The target was the 50S ribosomal protein L29 from Planctomycetota, a component of the large ribosomal subunit.

Target sequence: MSIQNNHELAVTRKKLRLLEERVATLKGQSAADPHVRALTLRSLKSLVNQLREEIARYTAGMGARSTG

The binder was a nanobody of 125 residues, numbered here sequentially along its chain rather than by an antibody scheme.

Starting sequence: QVQLVESGGGSVQAGGSLRLSCVASGDTLSILIMGWFRQAPGKEREGVAALMTILETTYYADSVKGRFTVSLDNAKNTVYLQMNSLKPEDTALYYCAARAGLINPRDLVDNANYWGQGTQVTVSA

Modelled complex:
């Protein structure tokens, strides 16, 4: 999945914010099942990293055009 | 840990509509995918539809695409299945299901580990 325009960028940033909020909430709570929490955090962090990379790729293209 | 309670089943004539609801309670923050299965008498249980609870990406079985819609109300911890253009072959016991720690809704099909008790849907010709 890659970002093609500013609308998709805004949608992706919103998704990233929602994921980051869930990661923070999960880290701040005690877990009834630590193994499930660890799996959940690993999955969410992997997705966070994917979206951050997609945003960085798109915005680096914008920056290159601006400075170029 | 996680409890799932379905409602909204019933009887309807072919071509009709029903909306199923599933309320999740307990340790729901680890639940990233939720969805619906069904089992008709004498058949294996099959996945129907699923969604990722944060991004709301979806999966549908081919037999229900275009007719069924899965959706989420995060404020109520409730997932819905809107069933339109119902056919007699949709008659089944419908189960809500969930999986902690996985993010691809398609993975619910083989990996569900929380189940509701089911709600009956009967579609008469």
């Amino acid at each position: 999945m890659s970002i093609q325009n500013n609308h998709e960028l805004a949608v992706t940033r919103k998704k990233l914010r929602l994921l980051e909020e869930r990661v923070a909430t999960l880290k701040g709570q005690s877990a009834a099942d630590p193994h499930v929490r660890a799996l959940t955090l690993r999955s969410l962090k992997s997705l966070v990293n994917q979206l951050r990379e997609e945003i960085a790729r798109y915005t680096a293209g914008m920056g290159a055009r601006s400075t170029g | 840990q996680v409890q799932l309670v379905e409602s909204g089943g019933g009887s309807v004539q072919a071509g009709g509509s029903l909306r199923l609801s599933c309320v999740a309670s307990g340790d729901t923050l680890s639940i990233l995918i939720m969805g619906w299965f069904r089992q008709a008498p004498g058949k294996e249980r099959e996945g129907v539809a699923a969604l990722m609870t944060i991004l709301e990406t979806t999966y549908y079985a081919d037999s229900v695409k275009g007719r069924f819609t899965v959706s989420l109300d995060n404020a109520k911890n409730t997932v819905y299945l809107q069933m339109n253009s119902l056919k007699p072959e949709d008659t089944a016991l419908y189960y809500c299901a969930a999986r902690a720690g996985l993010i691809n809704p398609r993975d619910l099909v083989d990996n569900a580990n929380y189940w509701g008790q089911g709600t009956q849907v009967t579609v008469s010709a």

The site was mostly helical, running from target K15 to L47, with leucines and a valine set among polar residues. At the start, the binder's CDR1 loop met target R22, L26, T40 and L44; CDR2 met target K15, L18, L19, R22 and L47; and CDR3 met target S43 and L47. Each trial made replacements in the running best and was compared with it. All structures and effects on binding described here were computed predictions, and none was measured.

## Trial 1: L55N and G101Y

With L55N in CDR2 and G101Y in CDR3, the nanobody was predicted to bind much more weakly. Binder L55 had rested against target K15, L19 and L47, while the backbone of G101 had hydrogen-bonded to target S43. The variant could not be placed reliably, so its contacts were unknown. Polar asparagine plausibly suited the leucine patch poorly, but the replacements could not be judged separately.

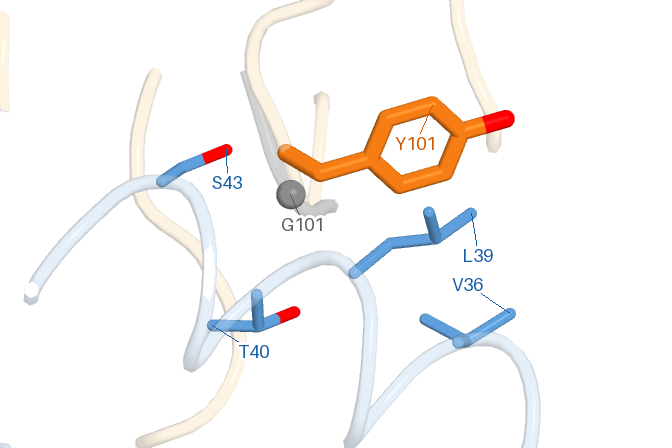
G101Y near target V36, L39, T40 and S43, with the old side chain gray, the new one orange and target residues blue. Dashes in these pictures mark polar contacts in a single prediction; a bond that most other predictions lack is treated as absent in the text.

## Trial 2: L32W and L55Y

Combining L32W in CDR1 with L55Y made the modelled interaction much weaker. The binder's L32 had packed against target T40 and L44, and its L55 against the patch around target L19. No dependable arrangement emerged. Both new side chains offered hydrophobic surface, but their rigid rings may have been too bulky.

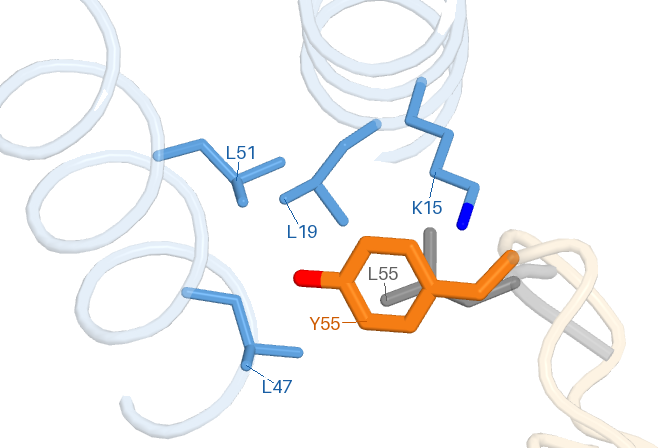
L55Y beside target K15, L19, L47 and L51.

## Trial 3: I54L and L55D

The CDR2 replacements I54L and L55D gave what was expected to be a far weaker binder, with no trustworthy position on the target. Binder I54 had contacted target L18, L19 and R22. Aspartate at 55 might in principle have paired with target K15, but burying a charge beside target L19 and L47 would probably have been costly.

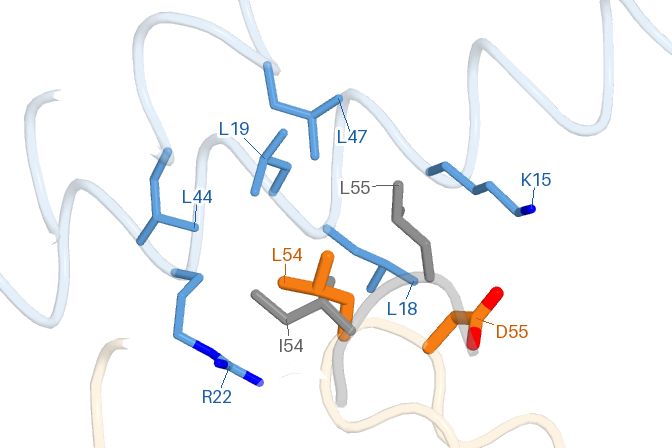
I54L and L55D with target K15, L18, L19, R22, L44 and L47.

## Trial 4: S30K and I54L

S30K in CDR1, together with I54L, left the nanobody much less likely to bind, by the model. Binder S30 had lain against target T40, and the variant's placement was uncertain. Lysine may have been unwelcome near the positive target R37, while leucine, which branches farther from the backbone than isoleucine, may have fitted differently at 54.

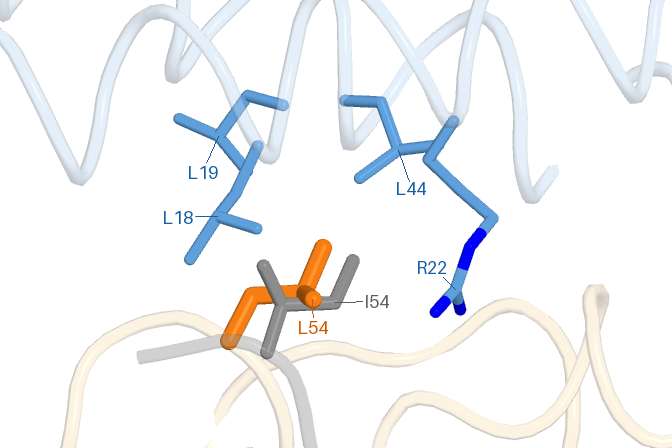
I54L beside target L18, L19, R22 and L44.

## Trial 5: S30L and L32G

S30L and L32G were predicted to weaken binding. Leucine at binder position 30 reached target V36 and R37, whereas serine had touched T40. Glycine at 32, having no side chain, kept no consistent contact where leucine had covered target T40 and L44. The new packing apparently did not make up for the old.

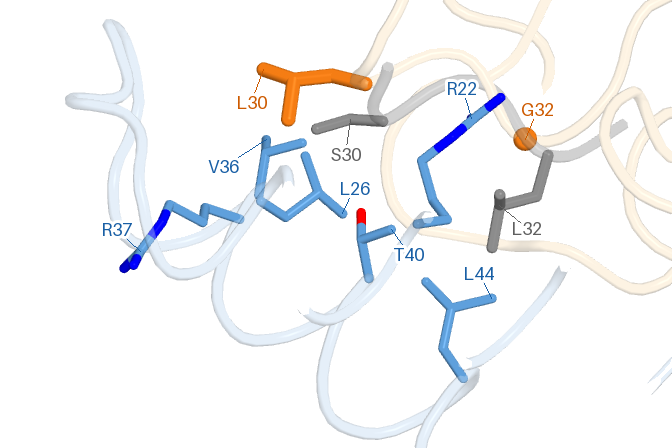
S30L and L32G among target R22, L26, V36, R37, T40 and L44.

## Trial 6: L32F and A100L

The modelled interaction became far weaker with L32F and the CDR3 replacement A100L. Binder A100 had only grazed target V36, so a longer side chain had something to reach, whereas L32 already sat against target T40 and L44. The ring at 32 may have disturbed that fit, but without a reliable structure the cause remained open.

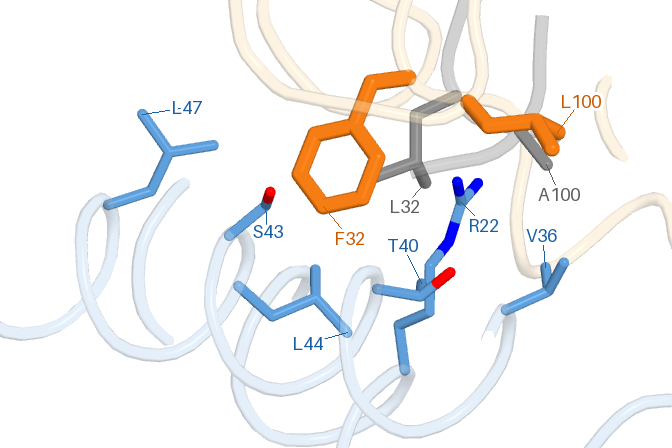
L32F and A100L with target R22, V36, T40, S43, L44 and L47.

## Trial 7: S30H and I54W

A variant carrying S30H and I54W was predicted to bind far more weakly. Both replacements put rings where smaller side chains had met the target, at T40 and at L18, L19 and R22 respectively. Crowding was a possible explanation, although the complex was too uncertain to show it. The starting design remained the running best.

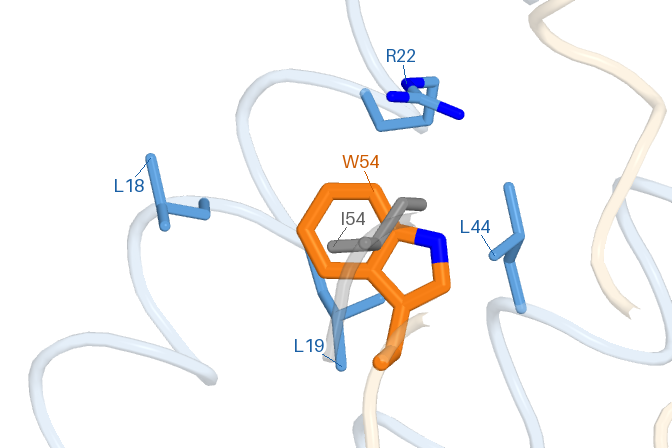
I54W against target L18, L19, R22 and L44.

## Trial 8: A100T and G101F

A100T and G101F, both in CDR3, were predicted to strengthen binding, and the variant became the running best. Binder T100 formed a backbone hydrogen bond to target T40. F101 packed against target L39, in place of the glycine's backbone bond to S43, and the ring probably helped by covering hydrophobic surface that glycine could not.

The interface also shifted elsewhere. The backbones of binder L102 and L55 gained hydrogen bonds to target S43 and K15 respectively, and binder M52 met target L47. Binder S30 lost its packing on target T40, as did I103 on target L47. The predicted gain belonged to the pair as a whole.

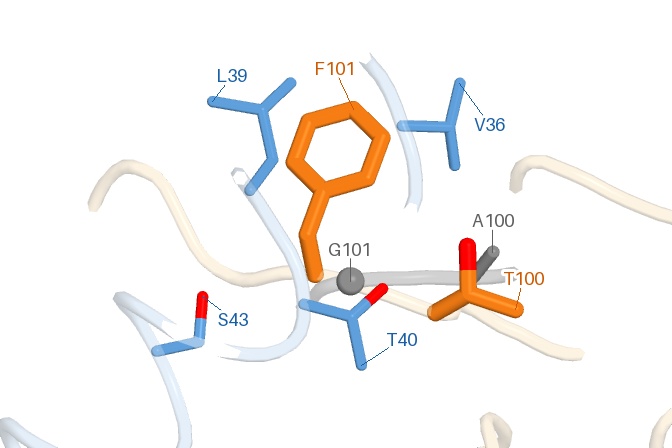
G101F and A100T with target V36, L39, T40 and S43.

## Trial 9: D27Q and F101L

After D27Q in CDR1 and F101L, the design was expected to be a much weaker binder. In the running best, binder D27 formed a salt bridge with target R37, which neutral glutamine could not preserve. Leucine also offered target L39 less surface than the phenylalanine ring. Either could have mattered, and no credible complex was available to inspect.

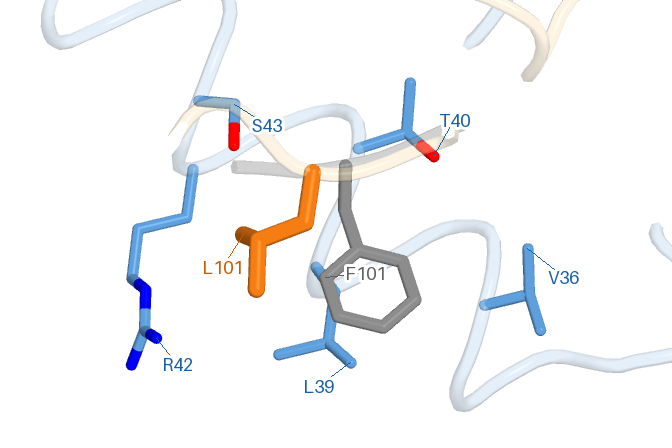
F101L near target V36, L39, T40, R42 and S43.

## Trial 10: L29Y and I54Q

L29Y in CDR1 and I54Q made the nanobody far less likely to bind, by the model. Binder L29 had packed on target R22 and hydrogen-bonded to it through the backbone, while I54 lay against target L19 and R22. The variant found no convincing placement. Changing both partners of the arginine may have disrupted the packing along its hydrocarbon stem.

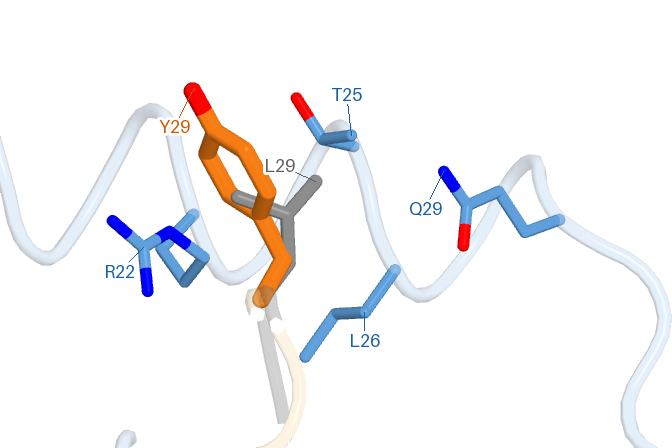
L29Y, with the variant laid onto the earlier design's pose, beside target R22, T25, L26 and Q29.

## Trial 11: T100L and F101Y

With T100L and F101Y, the nanobody was predicted to bind more tightly, and this became the running best. Binder L100 kept the backbone hydrogen bond to target T40 and added packing on V36. Y101 retained target L39 and also reached V36. Fuller coverage of this hydrophobic valine was a likely reason for the gain.

Tyrosine at 101 and leucine at 100 had each appeared before, in trials 1 and 6. Those poor predictions may therefore have come from the accompanying L55N and L32F, or the two CDR3 residues may have needed each other.

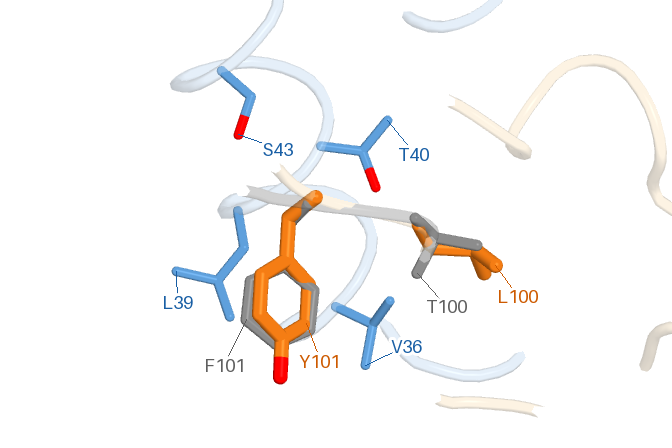
F101Y and T100L with target V36, L39, T40 and S43.

## Trial 12: L32Y and I54V

L32Y and I54V were predicted to weaken binding sharply, leaving no reliable picture of the complex. Tyrosine enlarged the binder side chain facing target T40 and L44, while valine shortened the one facing target L19 and R22. Too much bulk at one place or too little at the other could have been responsible.

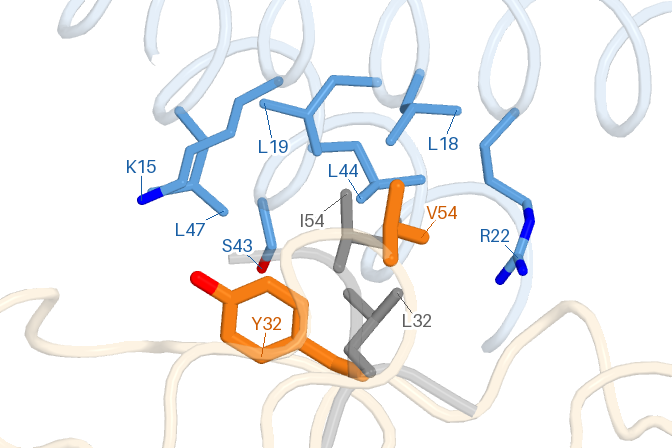
I54V and L32Y among target K15, L18, L19, R22, S43, L44 and L47.

## Trial 13: S30F and L32F

The modelled interaction grew much weaker with S30F and L32F. Binder F30 packed on target L26, A31, R37 and T40, a region serine had only brushed. F32 kept target L44 but exchanged T40 for S43 and L47, and binder L102 lost its packing on those same two residues. The ring at 32 seemed to compete with CDR3, showing how new contacts can come at a neighbour's expense.

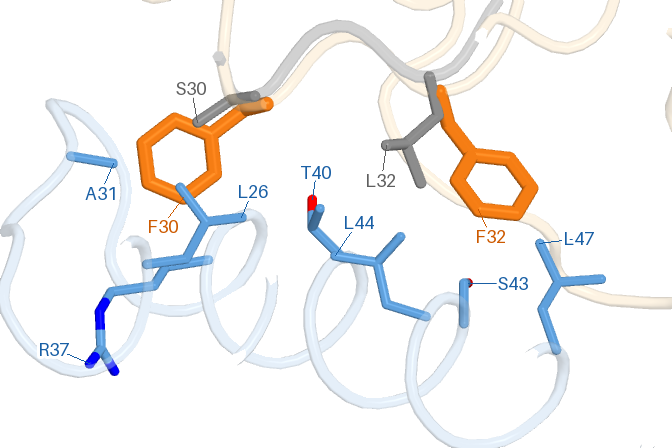
S30F and L32F with target L26, A31, R37, T40, S43, L44 and L47.

## Trial 14: L29F and L100Y

L29F with L100Y yielded a design expected to be a far weaker binder. Binder F29 preserved leucine's packing and backbone bond with target R22 and added T25. Y100 likewise kept target V36 and the bond to T40, and added L39. The contacts did not explain the result.

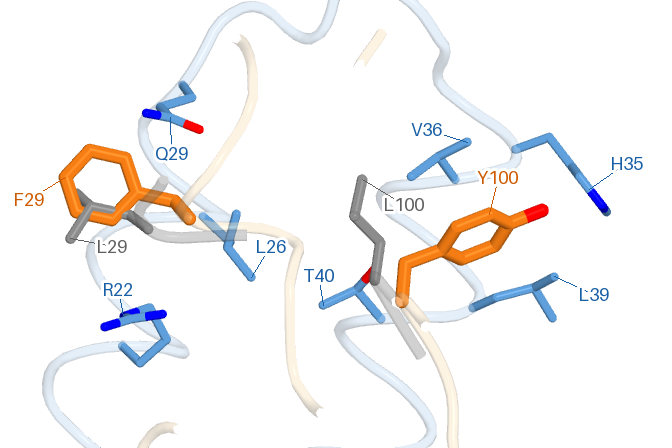
L29F and L100Y near target R22, L26, Q29, H35, V36, L39 and T40.

## Trial 15: L29M and I54F

The variant with L29M and I54F was predicted to bind much more weakly. Binder M29 only skimmed target R22, T25 and L26, without leucine's backbone bond to R22. F54 kept target L19 and R22 and reached L44, but the neighbouring binder L55 lost its backbone bond to target K15. The extra packing was probably poor compensation for those hydrogen bonds.

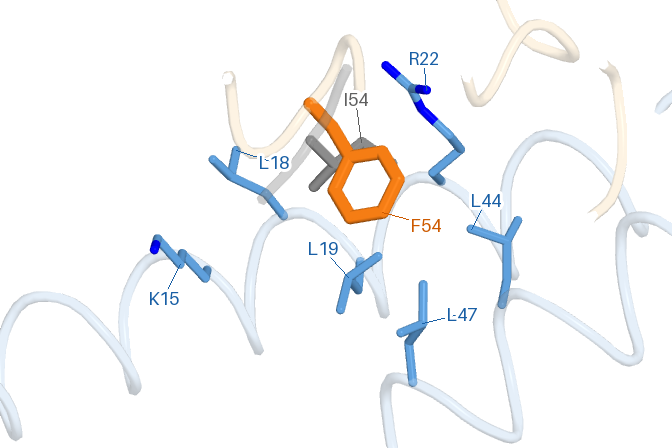
I54F beside target K15, L18, L19, R22, L44 and L47.

## Trial 16: S30I and L55F

S30I and L55F left the design much less likely to bind, by the model. Binder I30 packed on target T40, which serine had scarcely reached. F55 retained target L19 and L47 but merely packed against K15, without the backbone hydrogen bond, and binder M52 lost target L47. The ring may have nudged CDR2 out of position.

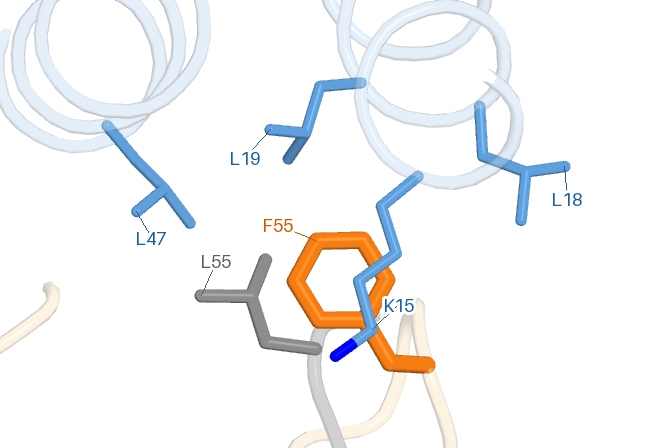
L55F with target K15, L18, L19 and L47.

## Trial 17: L32Y and L100K

L32Y and L100K were predicted to weaken binding greatly, and the variant could not be positioned with any certainty. Tyrosine again replaced the binder leucine facing target T40 and L44, while lysine brought a charge to the position that had covered target V36. Either change could have spoiled a hydrophobic contact.

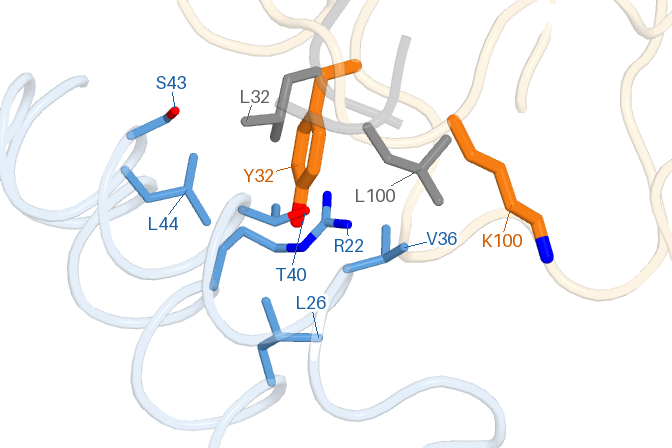
L32Y and L100K among target R22, L26, V36, T40, S43 and L44.

## The final design

The best design overall came from trial 11. It differed from the start only by A100L and G101Y, had a confidently modelled interface, and was expected to be a far stronger binder.

Final sequence: QVQLVESGGGSVQAGGSLRLSCVASGDTLSILIMGWFRQAPGKEREGVAALMTILETTYYADSVKGRFTVSLDNAKNTVYLQMNSLKPEDTALYYCAARLYLINPRDLVDNANYWGQGTQVTVSA

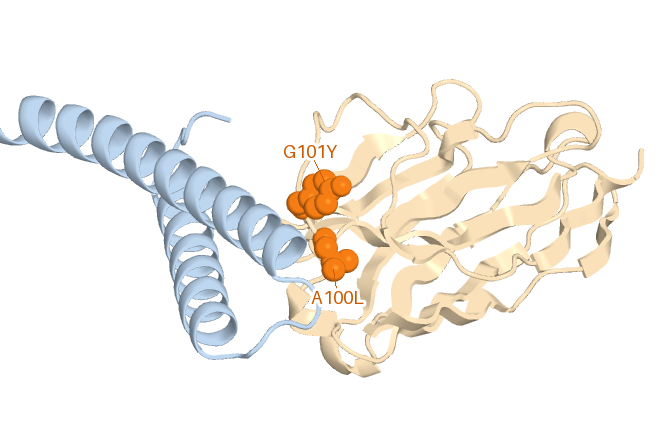
The whole final complex, with the target pale blue, the binder pale orange and the side chains that differ from the start as orange spheres.

## What the target wanted

The predictions favored hydrophobic side chains of suitable shape, supported by backbone hydrogen bonds. In CDR3, they favored leucine at binder position 100 against target V36, and an aromatic ring at 101, with tyrosine covering target V36 and L39. Binder L102 packed on target S43 and L47, and the backbones of 100 and 102 bonded to target T40 and S43.

In CDR1 and CDR2, they favored keeping the original residues: binder L29 on target R22, L32 on target T40 and L44, M52 on target L47, I54 on target L19 and R22, and L55 on target L19 and L47. The backbone bonds from binder 29 to target R22 and from 55 to target K15 appeared worth preserving.

The choices to avoid were rings at binder 29, 32, 54 and 55, polar or charged residues at 54 and 55, glycine at 32, larger residues at 30, and lysine or tyrosine at 100. Even conservative changes at 54, and the loss of D27's charge, appeared only in designs predicted to bind more weakly. Because every trial paired two replacements, these warnings applied most firmly to the combinations tested.